# Mutations in a helical minibinder against LptE

The binder covers a largely helical surface of the LPS-assembly lipoprotein LptE from Moraxellaceae, where hydrophobic side chains lie among polar and charged ones. It is a 65-residue minibinder with two helices. All structures and binding outcomes described here come from computation, and none has been measured.

Target sequence: MGTAGMKQPRILTGITLRHLSLSLALGLAAVSMYGCGFHLRGTQTAAIPVAYKNVQVDLPKQAEALREPLVVYLQSLGAMVNQDKSAPIIKITDYQQTRQLLSGRLTEVQLRLAITYHIESSLGEPLTIDYSVYSRRSYQYDIATVNTENQEEAHLIEEMNLDAAMQIARQLHAGRMQYATANDKTTAP

Starting binder sequence: LIIIIIIIFYNMYADIMFLEELLKNAKKNAKGNKMGKRGAKAVEKELKKQKKKFKLFLLLLLLLL

Here is the predicted structure of the unmutated complex.
Amino acid sequence: MGTAGMKQPRILTGITLRHLSLSLALGLAAVSMYGCGFHLRGTQTAAIPVAYKNVQVDLPKQAEALREPLVVYLQSLGAMVNQDKSAPIIKITDYQQTRQLLSGRLTEVQLRLAITYHIESSLGEPLTIDYSVYSRRSYQYDIATVNTENQEEAHLIEEMNLDAAMQIARQLHAGRMQYATANDKTTAP
Amino acid sequence: LIIIIIIIFYNMYADIMFLEELLKNAKKNAKGNKMGKRGAKAVEKELKKQKKKFKLFLLLLLLLL
């Protein structure tokens, strides 16, 4: 009975599955026990890289709702915002908030926020390429509760601005912004 | 395969550590500030989501054992 299953001597059998499981366990253990080989990778303190400890924030009029959330999260990362005129500028270059009514069995409103930003020098020279963040929320439309809907939409818009600000803060914390060089066409917008 | 799993694990762990530190500091900034309080609540919600994803990832790894 047990020998009937081994009629294919060239199958990729033997110890492969067991070795895969053992290797995975060893990898996890090694990461857990000896994970400080890169000087802890600096993740214990979520701080903005040295280049952005002092920043300025520049927003267009339509993006004003983003200002306070963005400042709050930057300060939470240890940045000093708008206190040094020679500091790099986080410039919001595009702020698009859209409202779309979805037709179907239930009337649903979808809210989308798309933000594009980059870092400039204090003189206005782009230091990075453009980066984008997105946030989406939805709610059901009910004719009987129109006034309550306006309060719900306003709350969702605030949540989207908070979410976008958090994404920007995460991208700055990662310190992986690709620098734009003057007169260099490394990335087409 | 094993290298890809290690990279995924590290990235998920780093995201959680970032959100935990951000939450800690945002709660300090929430004193008497309505936006700071709402900001901390938003971070806490995202942290819960990322922790749920991380627990699911670990469960899938255990199923491979």

Mutations always refer to the binder. Each trial is compared with the working design, the best found up to that point, which is initially the starting binder.

## Trial 1: p.Met35Gln

Met35, in binder helix 2, packs against target Glu68, Pro69, Glu158 and Leu162. With glutamine here the design ranks worse, and methionine stays. Gln35 hydrogen-bonds to Glu68 and rests against it but loses the other partners, suggesting that a polar bond cannot replace methionine's broad, flexible packing.

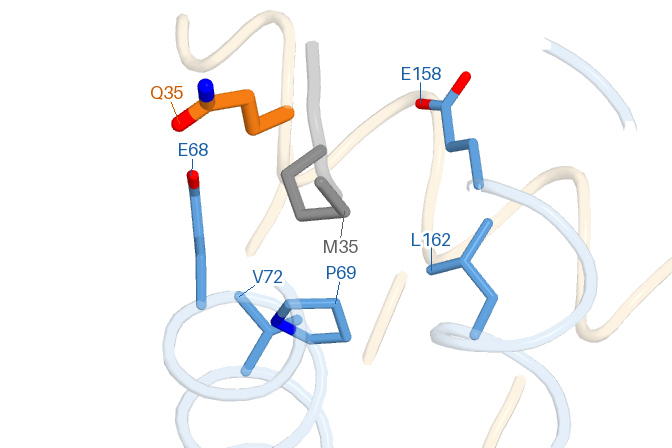
p.Met35Gln near target Glu68, Pro69 and Leu162, with the old side chain gray, the new one orange and target residues blue, as in all close-ups. Each close-up shows one of several predicted models, with close polar atoms joined by dashes; a bond that most other predictions lack is treated as absent in the text.

## Trial 2: p.Leu22Phe

Leu22, in binder helix 1, lies against target Tyr73 and Leu77. Phenylalanine leaves the prediction about level and is not adopted. The ring adds contact with target Ser76, the pose shifts, and binder Glu46 gains a salt bridge to target Arg170. The extra bulk seems to be accommodated without net benefit.

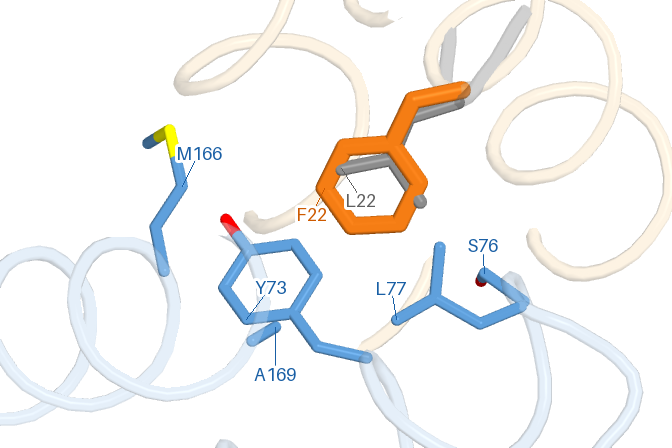
p.Leu22Phe beside target Tyr73, Ser76 and Leu77, with the old binder laid onto the new pose.

## Trial 3: p.Val43Ser

Val43, in binder helix 2, packs against target Tyr73 and Met166. The predicted effect of serine is negative, so valine remains. The variant cannot be placed reliably on the target, perhaps because a small polar side chain leaves this hydrophobic patch uncovered.

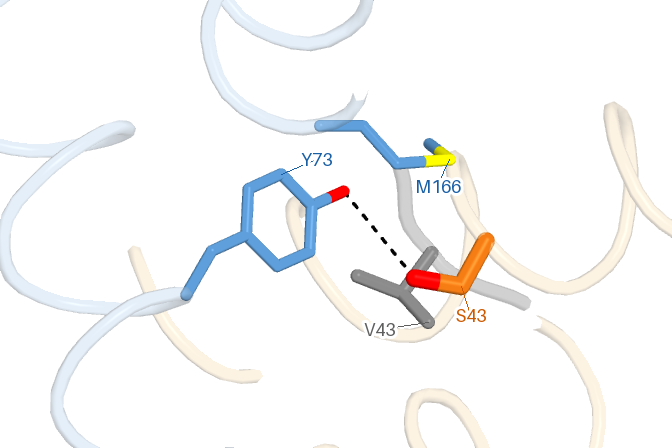
p.Val43Ser with target Tyr73 and Met166.

## Trial 4: p.Leu65Gln

Leu65, at the binder's C-terminus, only grazes target Ser21 and Ala25. Glutamine comes out ahead in the prediction and enters the working design. The pose shifts, and Gln65 just reaches target His19. A polar residue may suit an exposed chain end, but so faint a contact does not explain the gain.

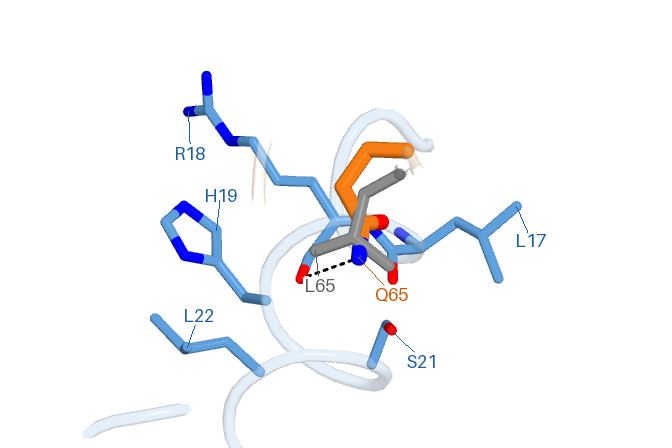
p.Leu65Gln near target His19, Ser21 and Leu22, with the old binder laid onto the new pose.

## Trial 5: p.Tyr10Asp

Tyr10, in binder helix 1, now lightly brushes target Met33, Cys36 and Leu40. Aspartate ranks about the same and is not kept. Asp10 has no lasting partner, the pose moves, and binder Asp15 loses its salt bridge to target Arg170. Neither that bridge nor the tyrosine ring appears essential.

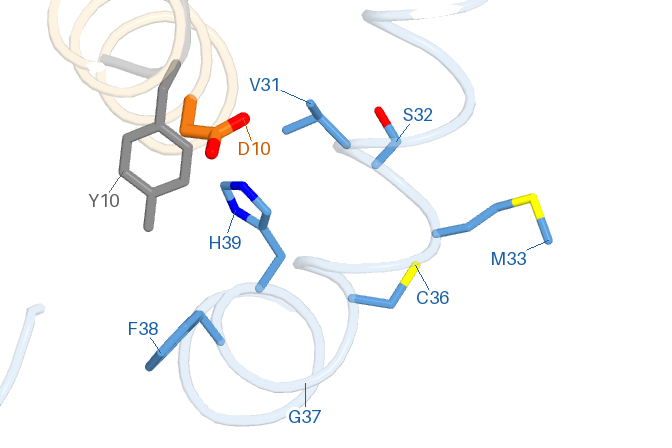
p.Tyr10Asp near target Ser32, Met33 and Cys36.

## Trial 6: p.Gly36Thr

Gly36, in binder helix 2, makes marginal contact with target Val72. Threonine is expected to hurt, and glycine is retained. The contact stays marginal while the pose shifts. A branched side chain may hinder close approach or strain the helix, though the contacts do not settle the cause.

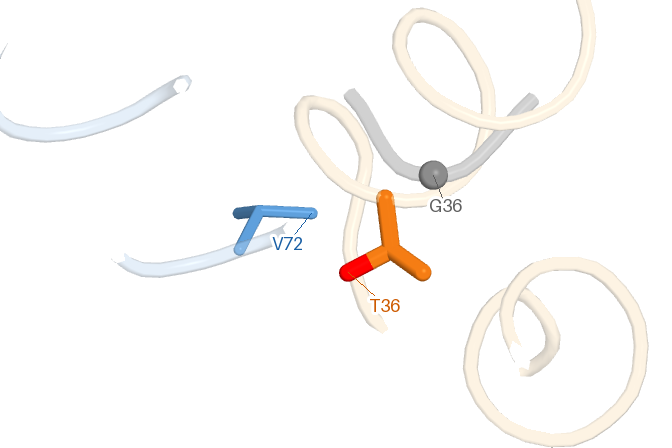
p.Gly36Thr beside target Val72.

## Trial 7: p.Leu61Phe

Leu61, late in binder helix 2, has no persistent target contact in the working design. Phenylalanine has a neutral predicted effect and is set aside. Although the pose shifts, the ring also finds no partner, which probably explains the indifference.

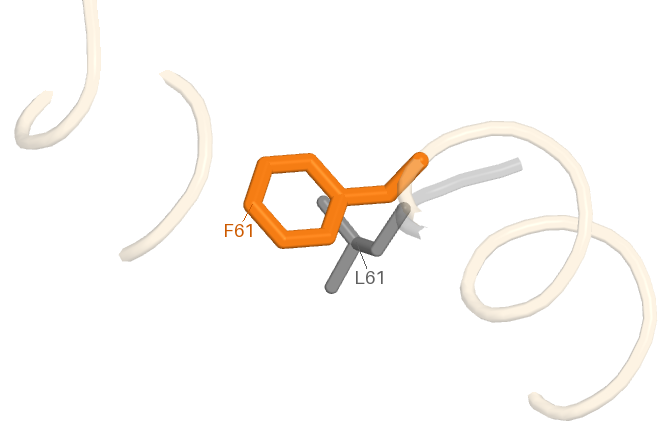
p.Leu61Phe, with the old binder laid onto the new pose and no target residue close enough to draw.

## Trial 8: p.Val43Ser

Serine is tested again, now in a binder carrying Gln65, where Val43 still packs against target Tyr73 and Met166. The variant ranks far worse and is discarded. Ser43 scarcely reaches either residue, and in the shifted pose binder Leu22 meets Met166. That new contact apparently cannot make up for valine's hydrophobic fit.

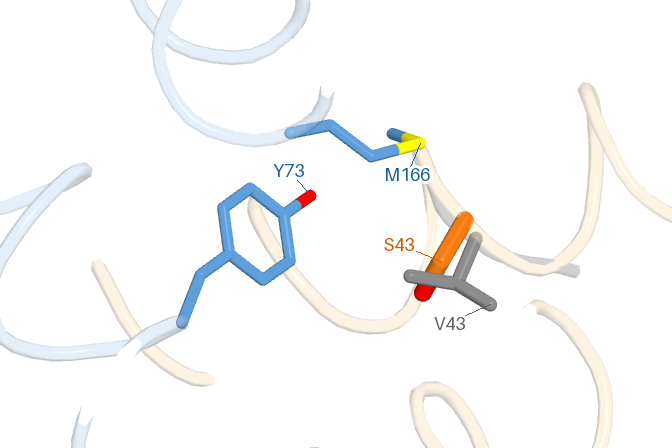
p.Val43Ser next to target Tyr73 and Met166.

## Trial 9: p.Asp15His

Asp15, in binder helix 1, forms a salt bridge with target Arg170. The predicted effect of histidine is positive, and the mutation is carried forward. In an adjusted pose, His15 both hydrogen-bonds to Arg170 and packs against it. Its flat ring plausibly adds surface contact while preserving a polar link, outweighing the lost charge pair.

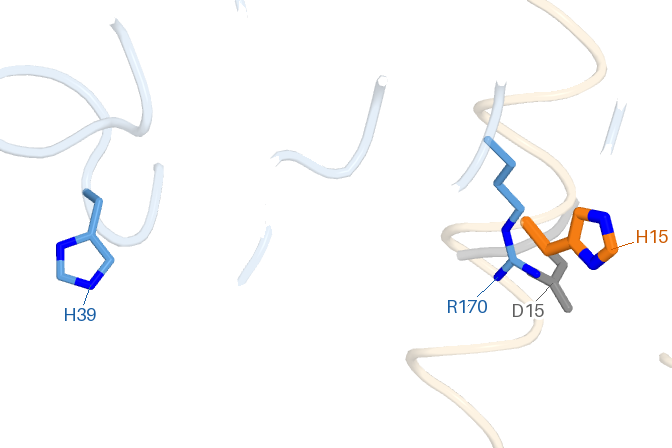
p.Asp15His with target His39 and Arg170.

## Trial 10: p.Tyr10Asn and p.Ala26Thr

Both positions lie in binder helix 1, where Tyr10 now lacks a steady partner and Ala26 only skims target Ser76. The double mutant ranks better and becomes the working design. The pose shifts, Asn10 brushes target Ser32 and Met33, and Thr26 hydrogen-bonds to Ser76. That bond is a plausible contributor, but neither mutation is tested alone, so the credit cannot be divided.

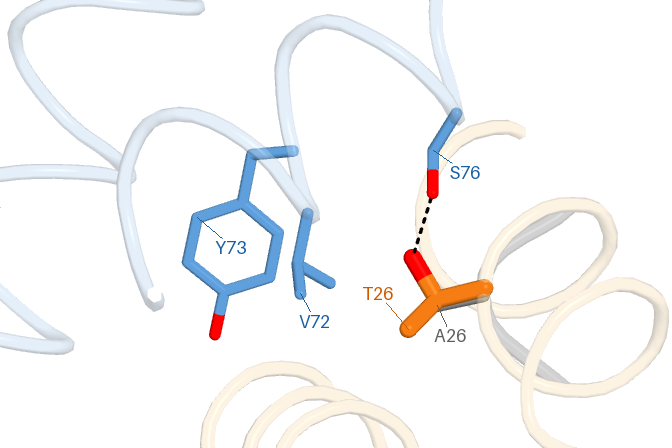
p.Ala26Thr near target Val72, Tyr73 and Ser76.

## Trial 11: p.Leu22Phe

Phenylalanine returns in the updated binder, whose Leu22 still rests on target Tyr73 and Leu77. It comes out behind in the prediction, so leucine stays. Phe22 adds target Ser76 and Ala169, and binder Asn29 gains a hydrogen bond to the backbone of target Gln75. However, binder Phe18 loses Ala169, and binder Asn11 loses its hydrogen bond to target Arg170. The ring tolerated earlier now seems to compete with its neighbors.

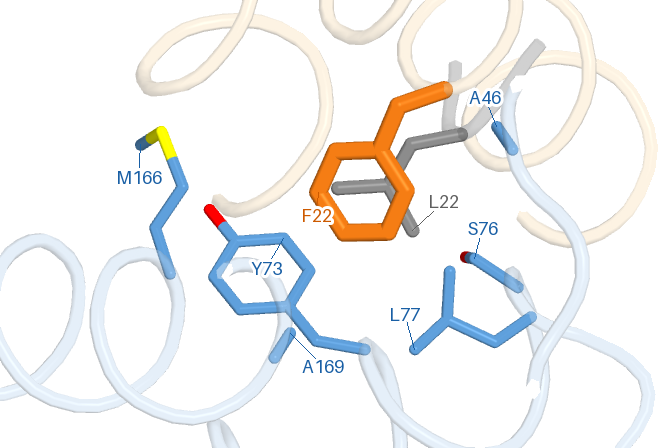
p.Leu22Phe among target Tyr73, Ser76, Leu77 and Ala169.

## Trial 12: p.Leu22Tyr

Tyrosine replaces the same binder leucine, which contacts target Tyr73 and Leu77. The predicted effect is strongly negative, and the working design stands. No dependable pose emerges. Tyrosine may combine phenylalanine's crowding with the cost of burying a hydroxyl in a hydrophobic site.

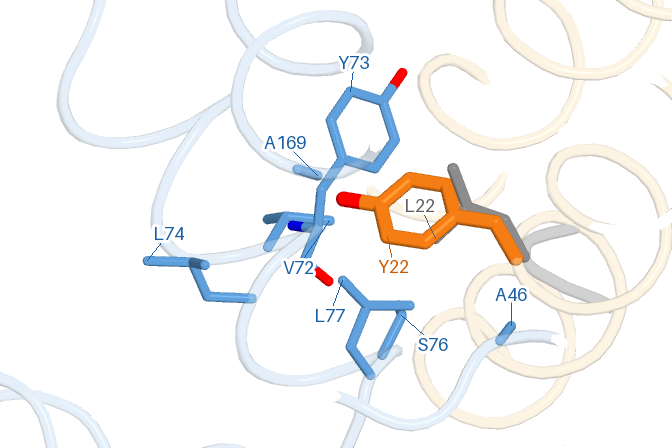
p.Leu22Tyr near target Tyr73 and Leu77, with the variant laid onto the earlier design's pose.

## Trial 13: p.Met35Arg

Binder Met35 now sits against target Glu68, Pro69 and Val72. Arginine ranks worse and is dropped. In a shifted pose it packs against Glu68 and forms a salt bridge with it, but leaves Pro69 and Val72. As with glutamine, trading nonpolar coverage for a polar bond appears unfavorable.

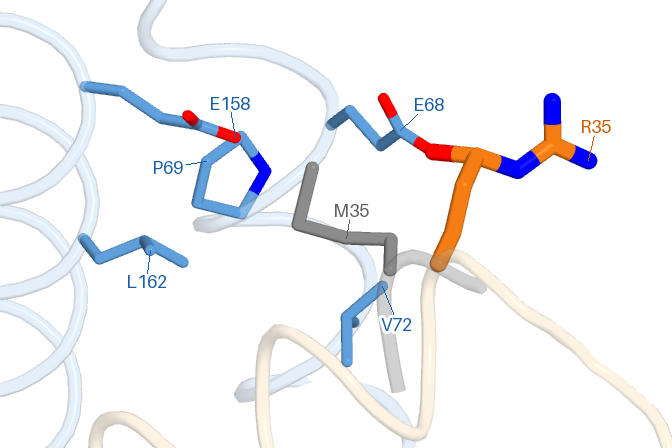
p.Met35Arg near target Glu68, Pro69 and Val72.

## Trial 14: p.Leu22Phe and p.Ala42Phe

Binder Leu22 contacts target Tyr73 and Leu77, while Ala42, in binder helix 2, contacts target Leu162. Together the mutations are expected to hurt, and neither is kept. On the target, Phe22 adds Ser76 and Met166, and Phe42 spreads over Glu159, Leu162, Asp163 and Met166.

The changes around binder Asn11, Phe18 and Asn29 repeat those of trial 11, and binder Val43 also loses Met166. The rings seem to displace existing contacts. Because p.Leu22Phe already ranks worse alone, the role of p.Ala42Phe remains uncertain.

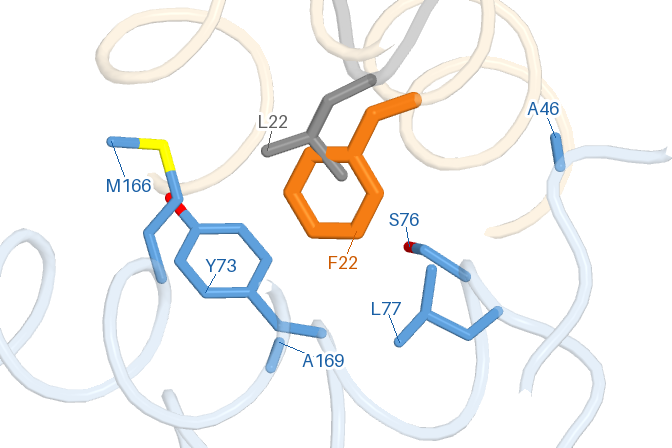
p.Leu22Phe among target Tyr73, Ser76, Leu77 and Met166.

## Trial 15: p.Val43Tyr

Binder Val43, against target Tyr73 and Met166, is changed to tyrosine. The variant falls far behind in the prediction and is not taken forward. Its placement on the target is unresolved. Together with the serine results, this suggests a site that needs hydrophobic filling but has little room for a ring.

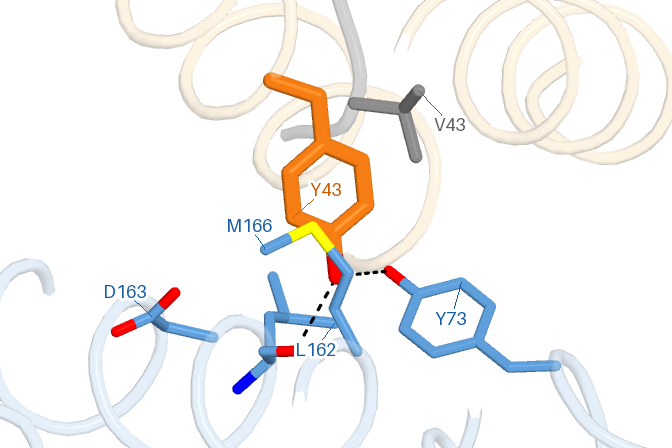
p.Val43Tyr near target Tyr73, Leu162 and Met166.

## Trial 16: p.Arg38Ser

Arg38, in binder helix 2, makes a salt bridge with target Glu158. The ranking is essentially unchanged with serine, and arginine stays. Ser38 makes only glancing contact with Glu158 and Leu162. The bridge probably contributes little, as is common where water competes for the charges.

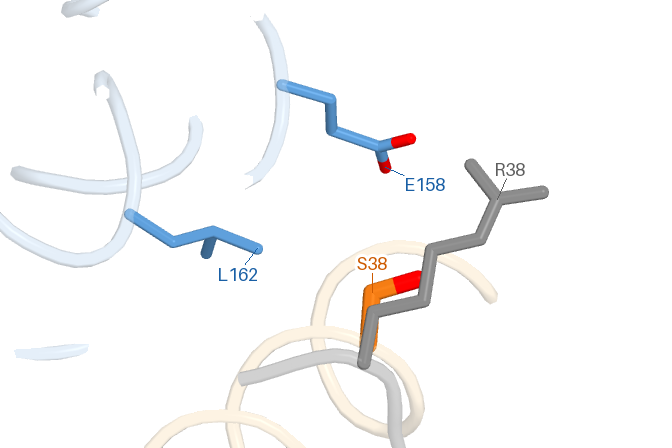
p.Arg38Ser beside target Glu158 and Leu162.

## Trial 17: p.Phe18Gln

Phe18, in binder helix 1, nestles among target Leu77, Ala169, Arg170 and His173. Glutamine is expected to hurt greatly, so phenylalanine remains. Gln18 hydrogen-bonds to Arg170, but the packing disappears, the pose shifts, and binder Asn11 loses its own bond to Arg170. The aromatic ring likely anchors this part of the helix.

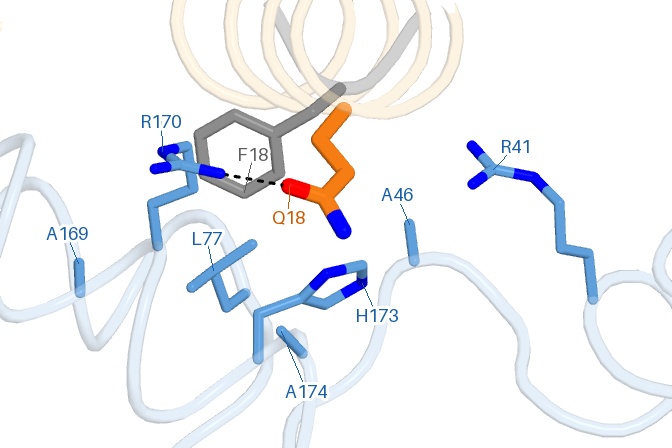
p.Phe18Gln among target Leu77, Ala169, Arg170 and His173.

## Trial 18: p.Met17Gln

Met17, in binder helix 1, is only just in touch with target Thr45. Glutamine makes no appreciable predicted difference and is not adopted. Gln17 has no stable target contact, consistent with a peripheral position that has little to lose.

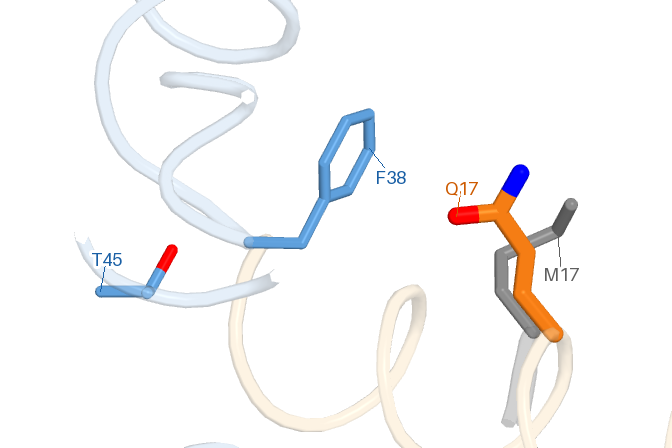
p.Met17Gln near target Phe38 and Thr45.

## The final design

The best design is the one from trial 10, carrying p.Tyr10Asn, p.Asp15His, p.Ala26Thr and p.Leu65Gln. It ranks far better than the starting binder, and its interface is predicted with confidence.

Final binder sequence: LIIIIIIIFNNMYAHIMFLEELLKNTKKNAKGNKMGKRGAKAVEKELKKQKKKFKLFLLLLLLLQ

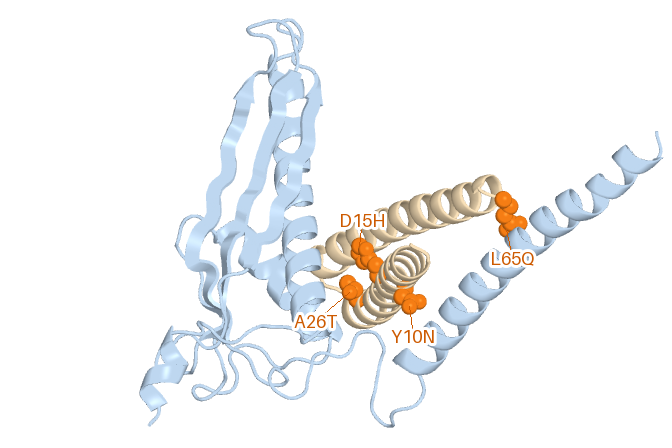
The whole final complex, with the target pale blue, the binder pale orange and side chains that differ from the start as orange spheres.

## What the predictions favor against LptE

The predictions favor closely fitted hydrophobic side chains over target Tyr73, Leu77, Met166 and Ala169. On the binder, this means an aromatic ring at 18, a medium aliphatic residue such as leucine at 22, and a compact one such as valine at 43. Nearby, flexible methionine at 35 suits target Pro69 and Val72, and glycine is preferred to threonine at 36.

Around this core, the favored binder has His15 against target Arg170 and a polar Gln65 at its end. Thr26, bonded to target Ser76, is supported only in combination with Asn10. The substitutions tried at binder positions 17, 38 and 61 matter little.

The changes to avoid are aromatic rings at binder positions 22 and 43, serine at 43, and polar replacements at 18 or 35. On this surface, a new hydrogen bond or salt bridge is not predicted to repay the loss of well-fitted hydrophobic packing.